# Side-chain replacements in a minibinder against ribosomal protein uL23

A phenylalanine at the very end of the target chain was the landmark of this site, its ring lying among side chains from two helices of the starting binder. The target was large ribosomal subunit protein uL23, and the binder was a helical miniprotein of 94 residues.

Target sequence: MKAYDIIVSPMLTEKTNTQRESINVYVFKVNKRANKKEVGAAIKELFNVTPVSCNLLNIKSKAKVVVSRKGYPIGKGKTSSWKKAYVYLKKEDKIDIF

Starting binder: SEIAEMARRARTIGEVVRTLERMFELYARDARRAKRLLWDFSERLVREFSLRELAEIYDRTERAVARAPGERATKSRFLFLLRNLMMRFIERLQ

All structures were generated by a model, and all effects on binding were predicted from those interfaces rather than measured. Each step modified the parent, meaning the best design up to that point. Residues belong to the binder unless labelled as the target's.

Helix 5 supplied most of the starting interface. Its F80 rested against target Y4, I7, L46 and F47, while L81, N84 and L85 joined K35 and W39 of helix 3 around the terminal phenylalanine, target F98.

## Step 1: R63->Q

Carrying R63->Q, the binder was predicted to attach about as firmly as before. R63 in helix 4 had no stable partner on the target, and glutamine only grazed target R69, so the positive charge here apparently mattered little. The starting design remained the parent.

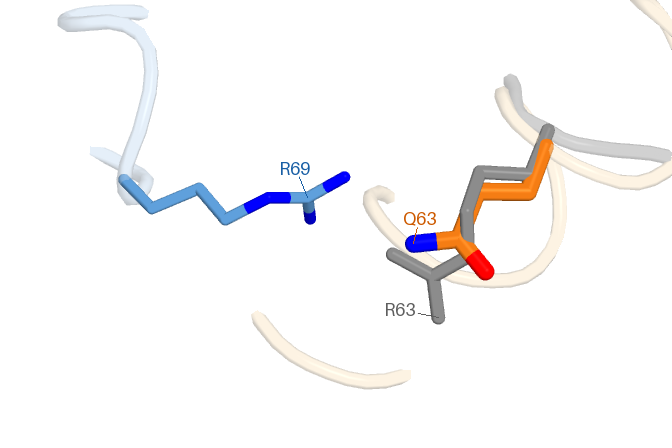
R63->Q near target R69, with the old side chain in gray, the new one in orange and target residues in blue. The close-ups each come from a single predicted structure, whose polar contacts are dashed; the description keeps to bonds found in a majority of the models.

## Step 2: R77->E/L81->I

Once R77->E/L81->I was in the sequence, predicted affinity was lower. In helix 5, R77 had leaned on target F47 and hydrogen-bonded to the backbone of target D96, while L81 met target F98. The variant could not be placed reliably and was dropped. Glutamate cannot donate arginine's hydrogen bond, a plausible cause, although isoleucine may have contributed.

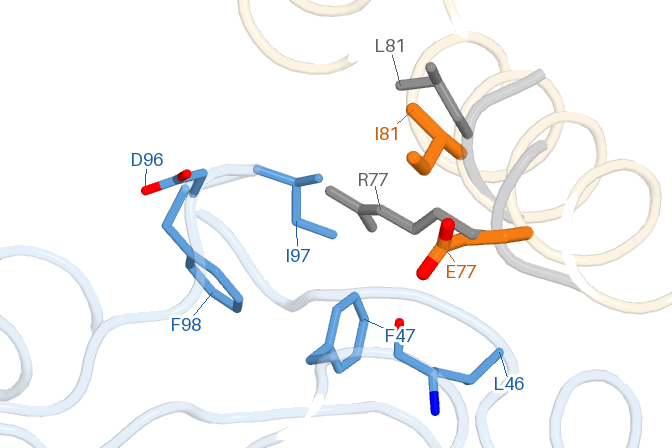
R77->E/L81->I with target L46, F47, D96, I97 and F98.

## Step 3: R83->T

As a variant of the parent, R83->T was predicted to be a weaker binder. R83 had reached from helix 5 to hydrogen-bond with the backbone of target Y4, I7 and V8. Threonine was probably too short to span that gap, and no dependable binding geometry emerged. Arginine stayed.

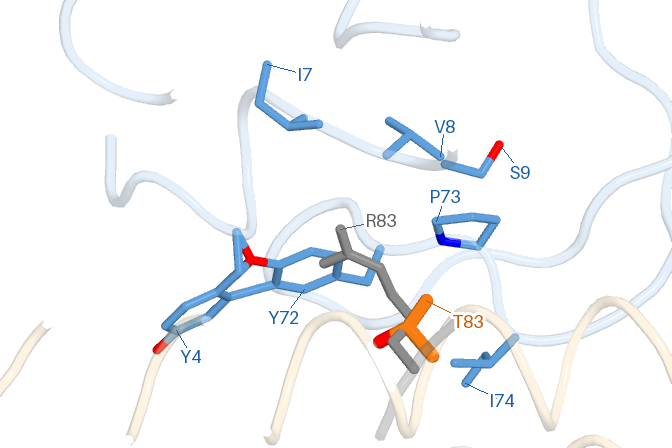
R83->T with target Y4, I7, V8, S9 and Y72 to I74.

## Step 4: N84->Q

Predicted binding improved with N84->Q. Glutamine kept asparagine's hydrogen bond to the backbone of target V8 and its contacts with target S9 and F98, and also reached target I97. The binder shifted, bringing F80 against target I97 and R77 to the backbone of target E45, while K35 let go of target D96 and F98. The extra methylene seemed to let the same amide chemistry work in a better seating. This design became the parent.

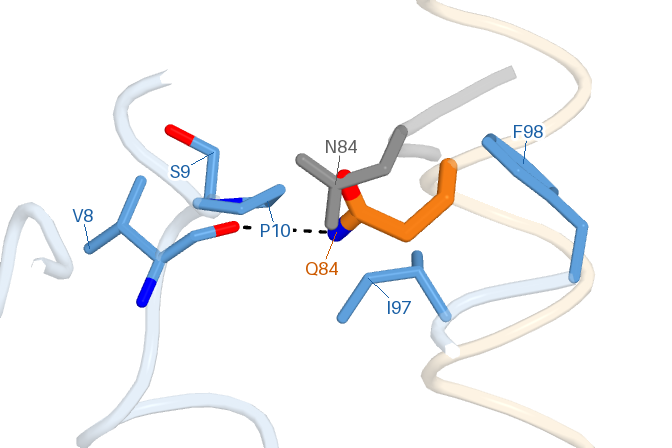
N84->Q with target V8, S9, P10, I97 and F98.

## Step 5: E62->D/L81->F

Once E62->D/L81->F was made, the modelled interaction stayed about as strong as the parent's. In helix 4, the shorter aspartate kept the hydrogen bond to target Y4 but no longer lay against it. F81 touched target I97 as well as F98. The loss and gain may have cancelled, or both may have been minor. Neither replacement was kept.

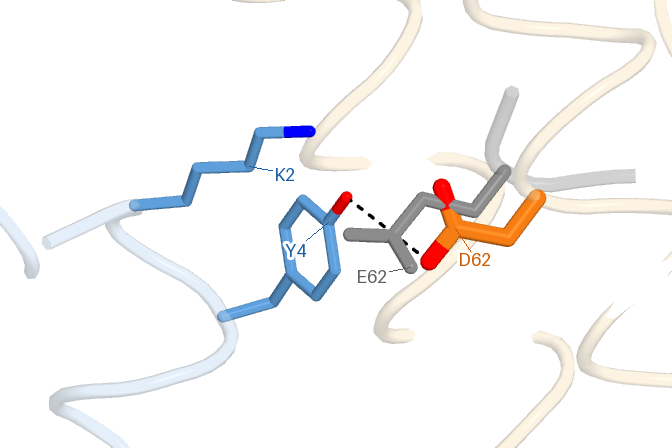
E62->D beside target K2 and Y4.

## Step 6: E43->R

With E43->R, the modelled complex seemed more loosely bound. Neither side chain at this helix 3 position made lasting contact with the target, so the contacts did not explain the result. The charge reversal was discarded.

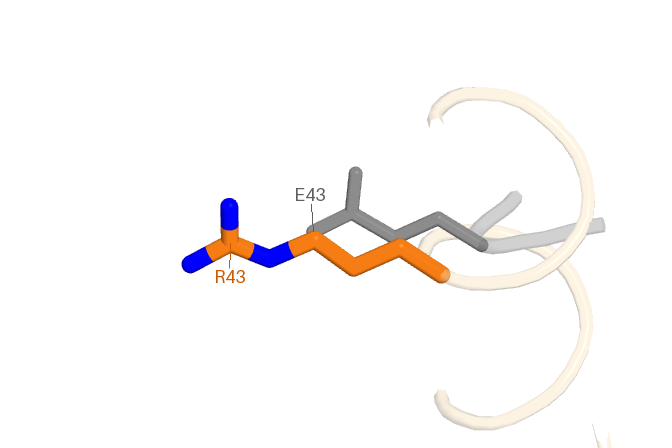
E43->R, with no target residue near enough to draw.

## Step 7: R77->Y

Carrying R77->Y, the binder was expected to attach far less firmly. The parent's R77 lay along target L46 and hydrogen-bonded to the backbone of target E45 and L46. Exposed carbonyls at a helix end suit a flexible, positive donor, which a rigid, neutral tyrosine probably could not imitate. The variant found no convincing position and was rejected.

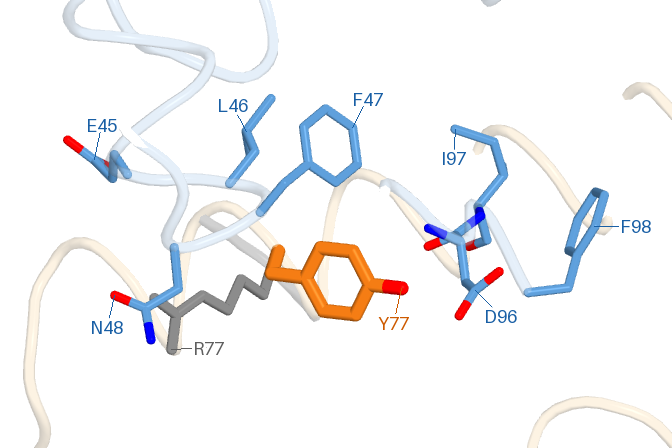
R77->Y laid onto the parent's pose, with target E45 to N48 and D96 to F98.

## Step 8: E48->S/L51->G

Once E48->S/L51->G was in the sequence, computed affinity was higher. Neither position 48 in helix 3 nor position 51 in helix 4 engaged the target consistently, before or after, so contacts offered no explanation. An indirect effect near the junction of those helices was possible. Both replacements passed into the new parent.

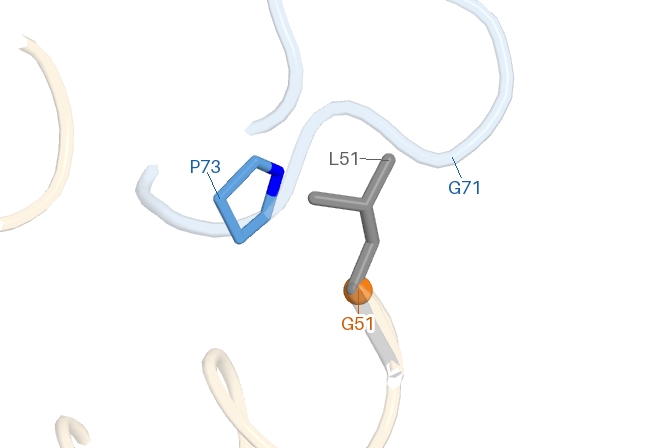
L51->G near target G71 and P73, with the old binder laid onto the new pose.

## Step 9: A73->Y/M87->L

The A73->Y/M87->L variant was predicted to bind more weakly than the parent. Both helix 5 positions stayed marginal, with 73 brushing target E45 and 87 brushing target V8 and S9. Elsewhere, R77 gained contacts with target F47, D96 and I97, but F80 lost target I97 and R83 lost its backbone bonds to target I7 and V8. Those losses may have outweighed the gains, and the pair was dropped.

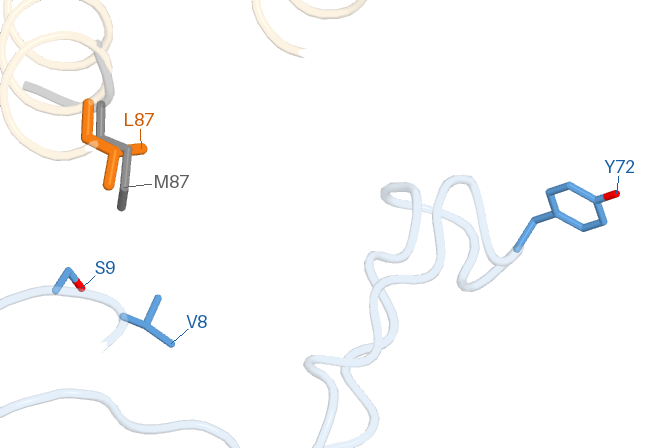
M87->L with target V8, S9 and Y72.

## Step 10: E62->V/R83->V

Predicted binding worsened sharply with E62->V/R83->V. E62 had hydrogen-bonded to target Y4, and R83 to the backbone of target Y4, I7 and V8. Short, nonpolar valine side chains could supply none of these bonds, which may explain why no reliable complex was obtained. The parent was retained.

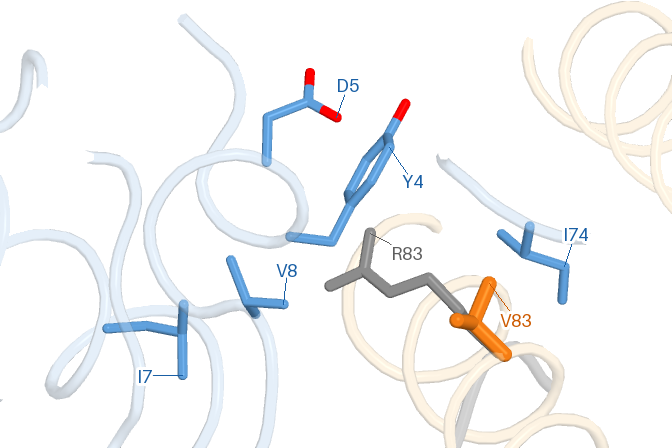
R83->V laid onto the parent's pose, with target Y4, D5, I7, V8 and I74.

## Step 11: K35->D/A73->E

Once K35->D/A73->E was made, the predicted interaction was severely undermined. K35 had only skimmed target F98, and A73 target E45, so little direct contact was at stake, yet the variant had no well-defined placement. Repulsion was a reasonable suspect, since one new carboxylate would sit near target E45 and the other near the target's acidic tail. Both were discarded.

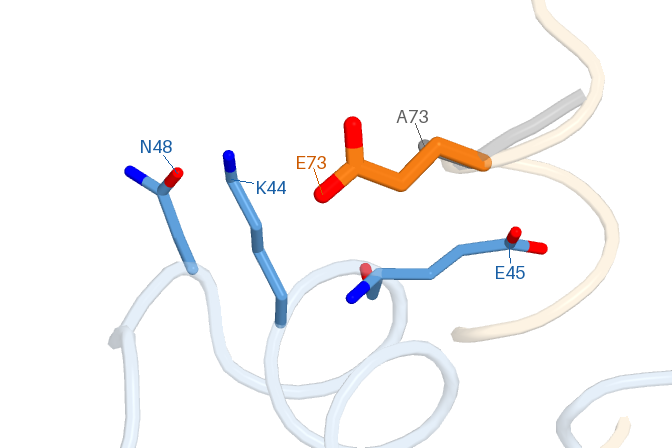
A73->E laid onto the parent's pose, with target K44, E45 and N48.

## Step 12: Y58->M/R72->N

With Y58->M/R72->N, the computed complex seemed more loosely bound. Y58 in helix 4 had rested on target I74, whereas methionine merely grazed target Y72. In helix 5, neutral N72 gave up arginine's salt bridge to target E45. The binder shifted and E62 lost its hydrogen bond to target Y4. A new salt bridge from R83 to target D5 apparently did not compensate, and the parent stood.

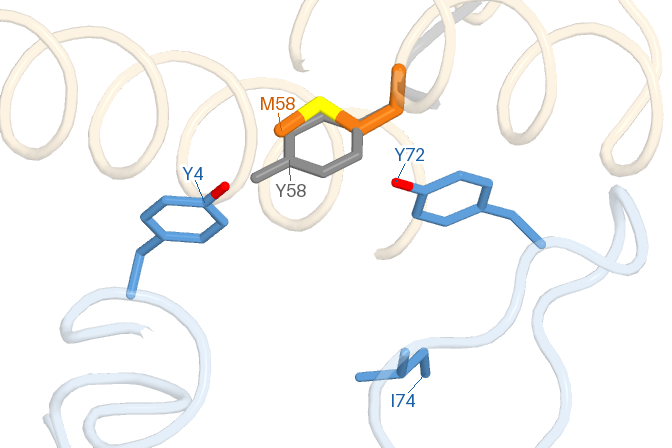
Y58->M with target Y4, Y72 and I74.

## Step 13: R72->E/Q84->N

Carrying R72->E/Q84->N, the binder was predicted to attach much less firmly. Position 72 traded its salt bridge with target E45 for one with target K2. N84 still bonded to the backbone of target V8, but both it and F80 lost target I97, and F80 also left target Y4. Undoing step 4 and reversing the charge at 72 may both have hurt. Neither was kept.

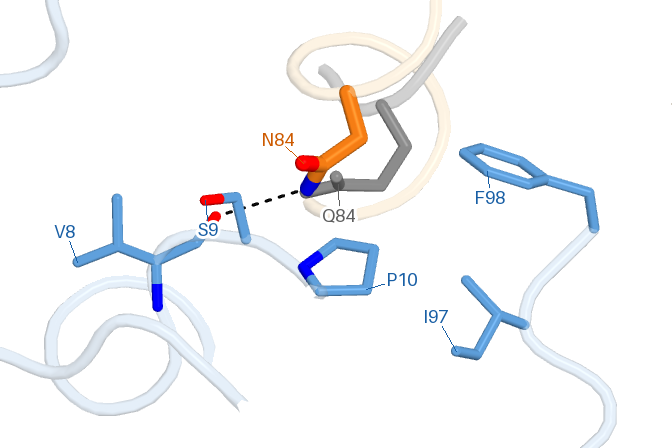
Q84->N with target V8, S9, P10, I97 and F98.

## Step 14: L81->F/Q84->I

Once L81->F/Q84->I was in the sequence, predicted affinity was far lower. F81 met target F98, as leucine had. I84 touched target S9, P10 and F98 but could not hydrogen-bond to target V8, and both it and F80 lost target I97. Because F81 had been tolerated in step 5, the missing amide was the likelier cause. The pair was rejected.

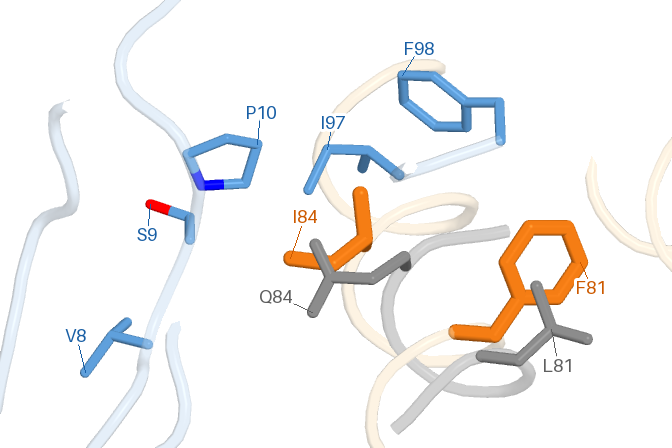
L81->F/Q84->I with target V8, S9, P10, I97 and F98.

## Step 15: G51->Y/R83->L

As a variant of the parent, G51->Y/R83->L was computed to be a much weaker binder. G51 had no regular target partner, while leucine removed the group through which R83 held the backbone of target Y4, I7 and V8. The binding geometry became uncertain, as with threonine and valine at 83, though the bulky Y51 could have shared the blame. The parent was unchanged.

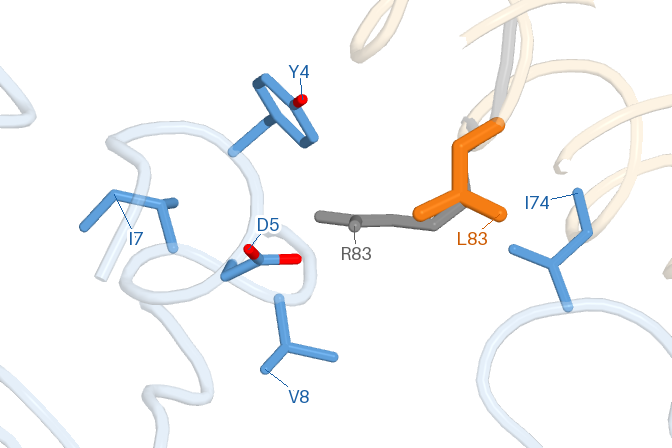
R83->L laid onto the parent's pose, with target Y4, D5, I7, V8 and I74.

## Step 16: E62->F/R77->L

Modelled binding worsened greatly with E62->F/R77->L. The parent had hydrogen bonds from E62 to target Y4 and from R77 to the backbone of target E45 and L46. Hydrophobic bulk apparently could not stand in for them, even with the like-charge pairing of E62 and target D5 removed. The variant lacked a trustworthy placement and was dropped.

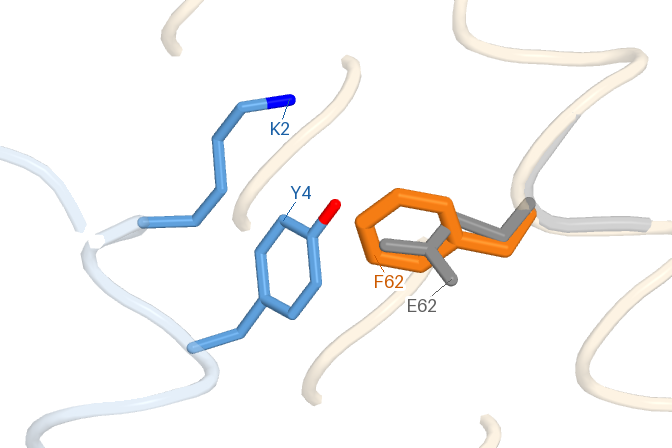
E62->F laid onto the parent's pose, with target K2 and Y4.

## Step 17: Y58->W/R83->K

Once Y58->W/R83->K was made, the predicted interaction was strengthened. W58 lay against target Y4, whereas tyrosine had met target I74. K83 kept the backbone bond to target Y4, gave up those to target I7 and V8, and formed a salt bridge with target D5. Lysine preserved a long, positive donor and tryptophan offered a broad ring, though their contributions could not be separated. The pair entered the parent.

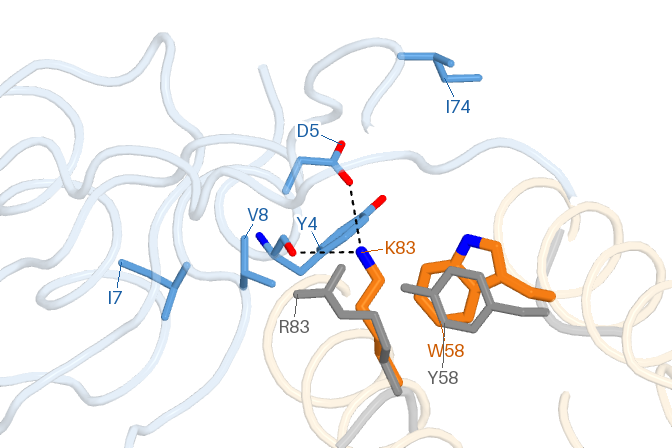
Y58->W/R83->K with target Y4, D5, I7, V8 and I74.

## Step 18: L79->W/Q84->Y

With L79->W/Q84->Y, the modelled complex seemed far more loosely bound. L79 had sat against target Y4, and Q84 had linked the backbone of target V8 with target F98. Two large rings may have crowded this face of helix 5, besides removing the amide. No credible arrangement emerged, and the pair was discarded.

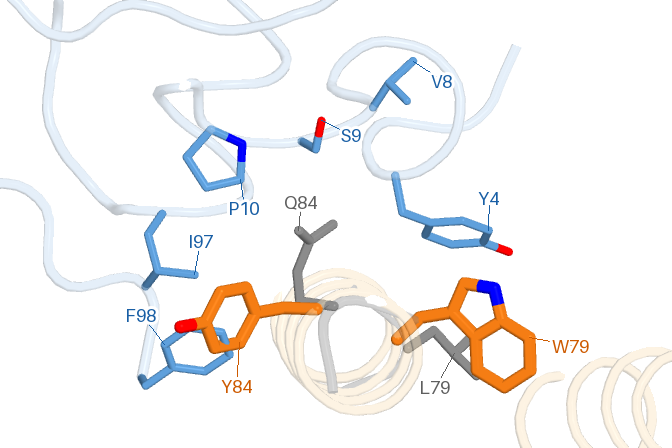
L79->W/Q84->Y laid onto the parent's pose, with target Y4, V8, S9, P10, I97 and F98.

## Step 19: E62->D/R88->M

Carrying E62->D/R88->M, the binder was expected to attach with about equal firmness. Aspartate again kept the hydrogen bond to target Y4 without glutamate's packing. M88 in helix 5 settled against target F98, which arginine had scarcely reached. As in step 5, a shorter acid plus more contact at the target's tail brought no net gain, so the parent stayed.

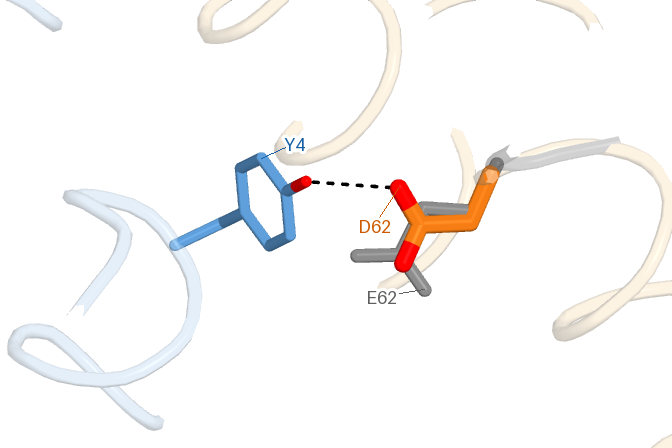
E62->D beside target Y4.

## The resulting design: E48->S/L51->G/Y58->W/R83->K/N84->Q

The best design arose in step 17 and included the replacements from steps 4 and 8. It was predicted to bind far better than the start, with a confidently modelled interface.

Final binder: SEIAEMARRARTIGEVVRTLERMFELYARDARRAKRLLWDFSERLVRSFSGRELAEIWDRTERAVARAPGERATKSRFLFLLKQLMMRFIERLQ

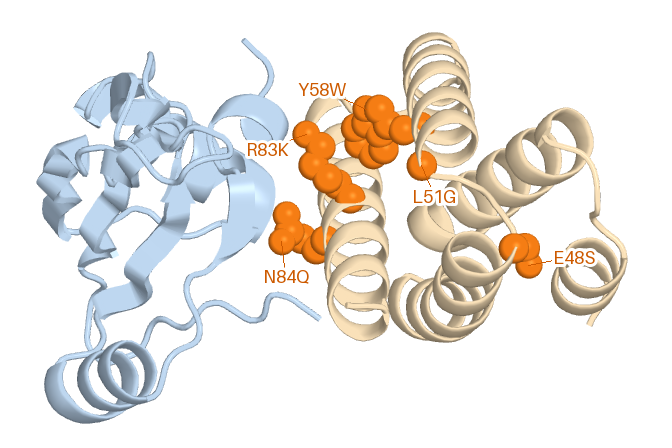
The final complex, with the target in pale blue, the binder in pale orange and side chains that differ from the start as orange spheres.

## What uL23 wanted from a binder

The predictions favored a hydrophobic core held in place by long polar side chains. F80, never itself replaced, contacted target Y4, I7, L46, F47 and I97. W39, L81 and L85 surrounded target F98, while W58 and L79 flanked target Y4.

Around that core, the favored design had glutamine at 84 for the backbone of target V8, arginine at 77 for the backbone of target E45 and L46, and a long cation at 83 near target Y4 and D5, best as lysine paired with W58. R72 and S76 engaged target E45, and either acid at 62 could hydrogen-bond to target Y4. S48 and G51 helped as a pair, for reasons the contacts did not reveal.

The predictions disfavored variants that lost the positive charge at 72, 77 or 83, put nonpolar residues at 62, carried isoleucine or tyrosine at 84, or added acids at 35 and 73. Most of that evidence came from paired replacements, with single replacements supporting the preferences at 77, 83 and 84 most directly.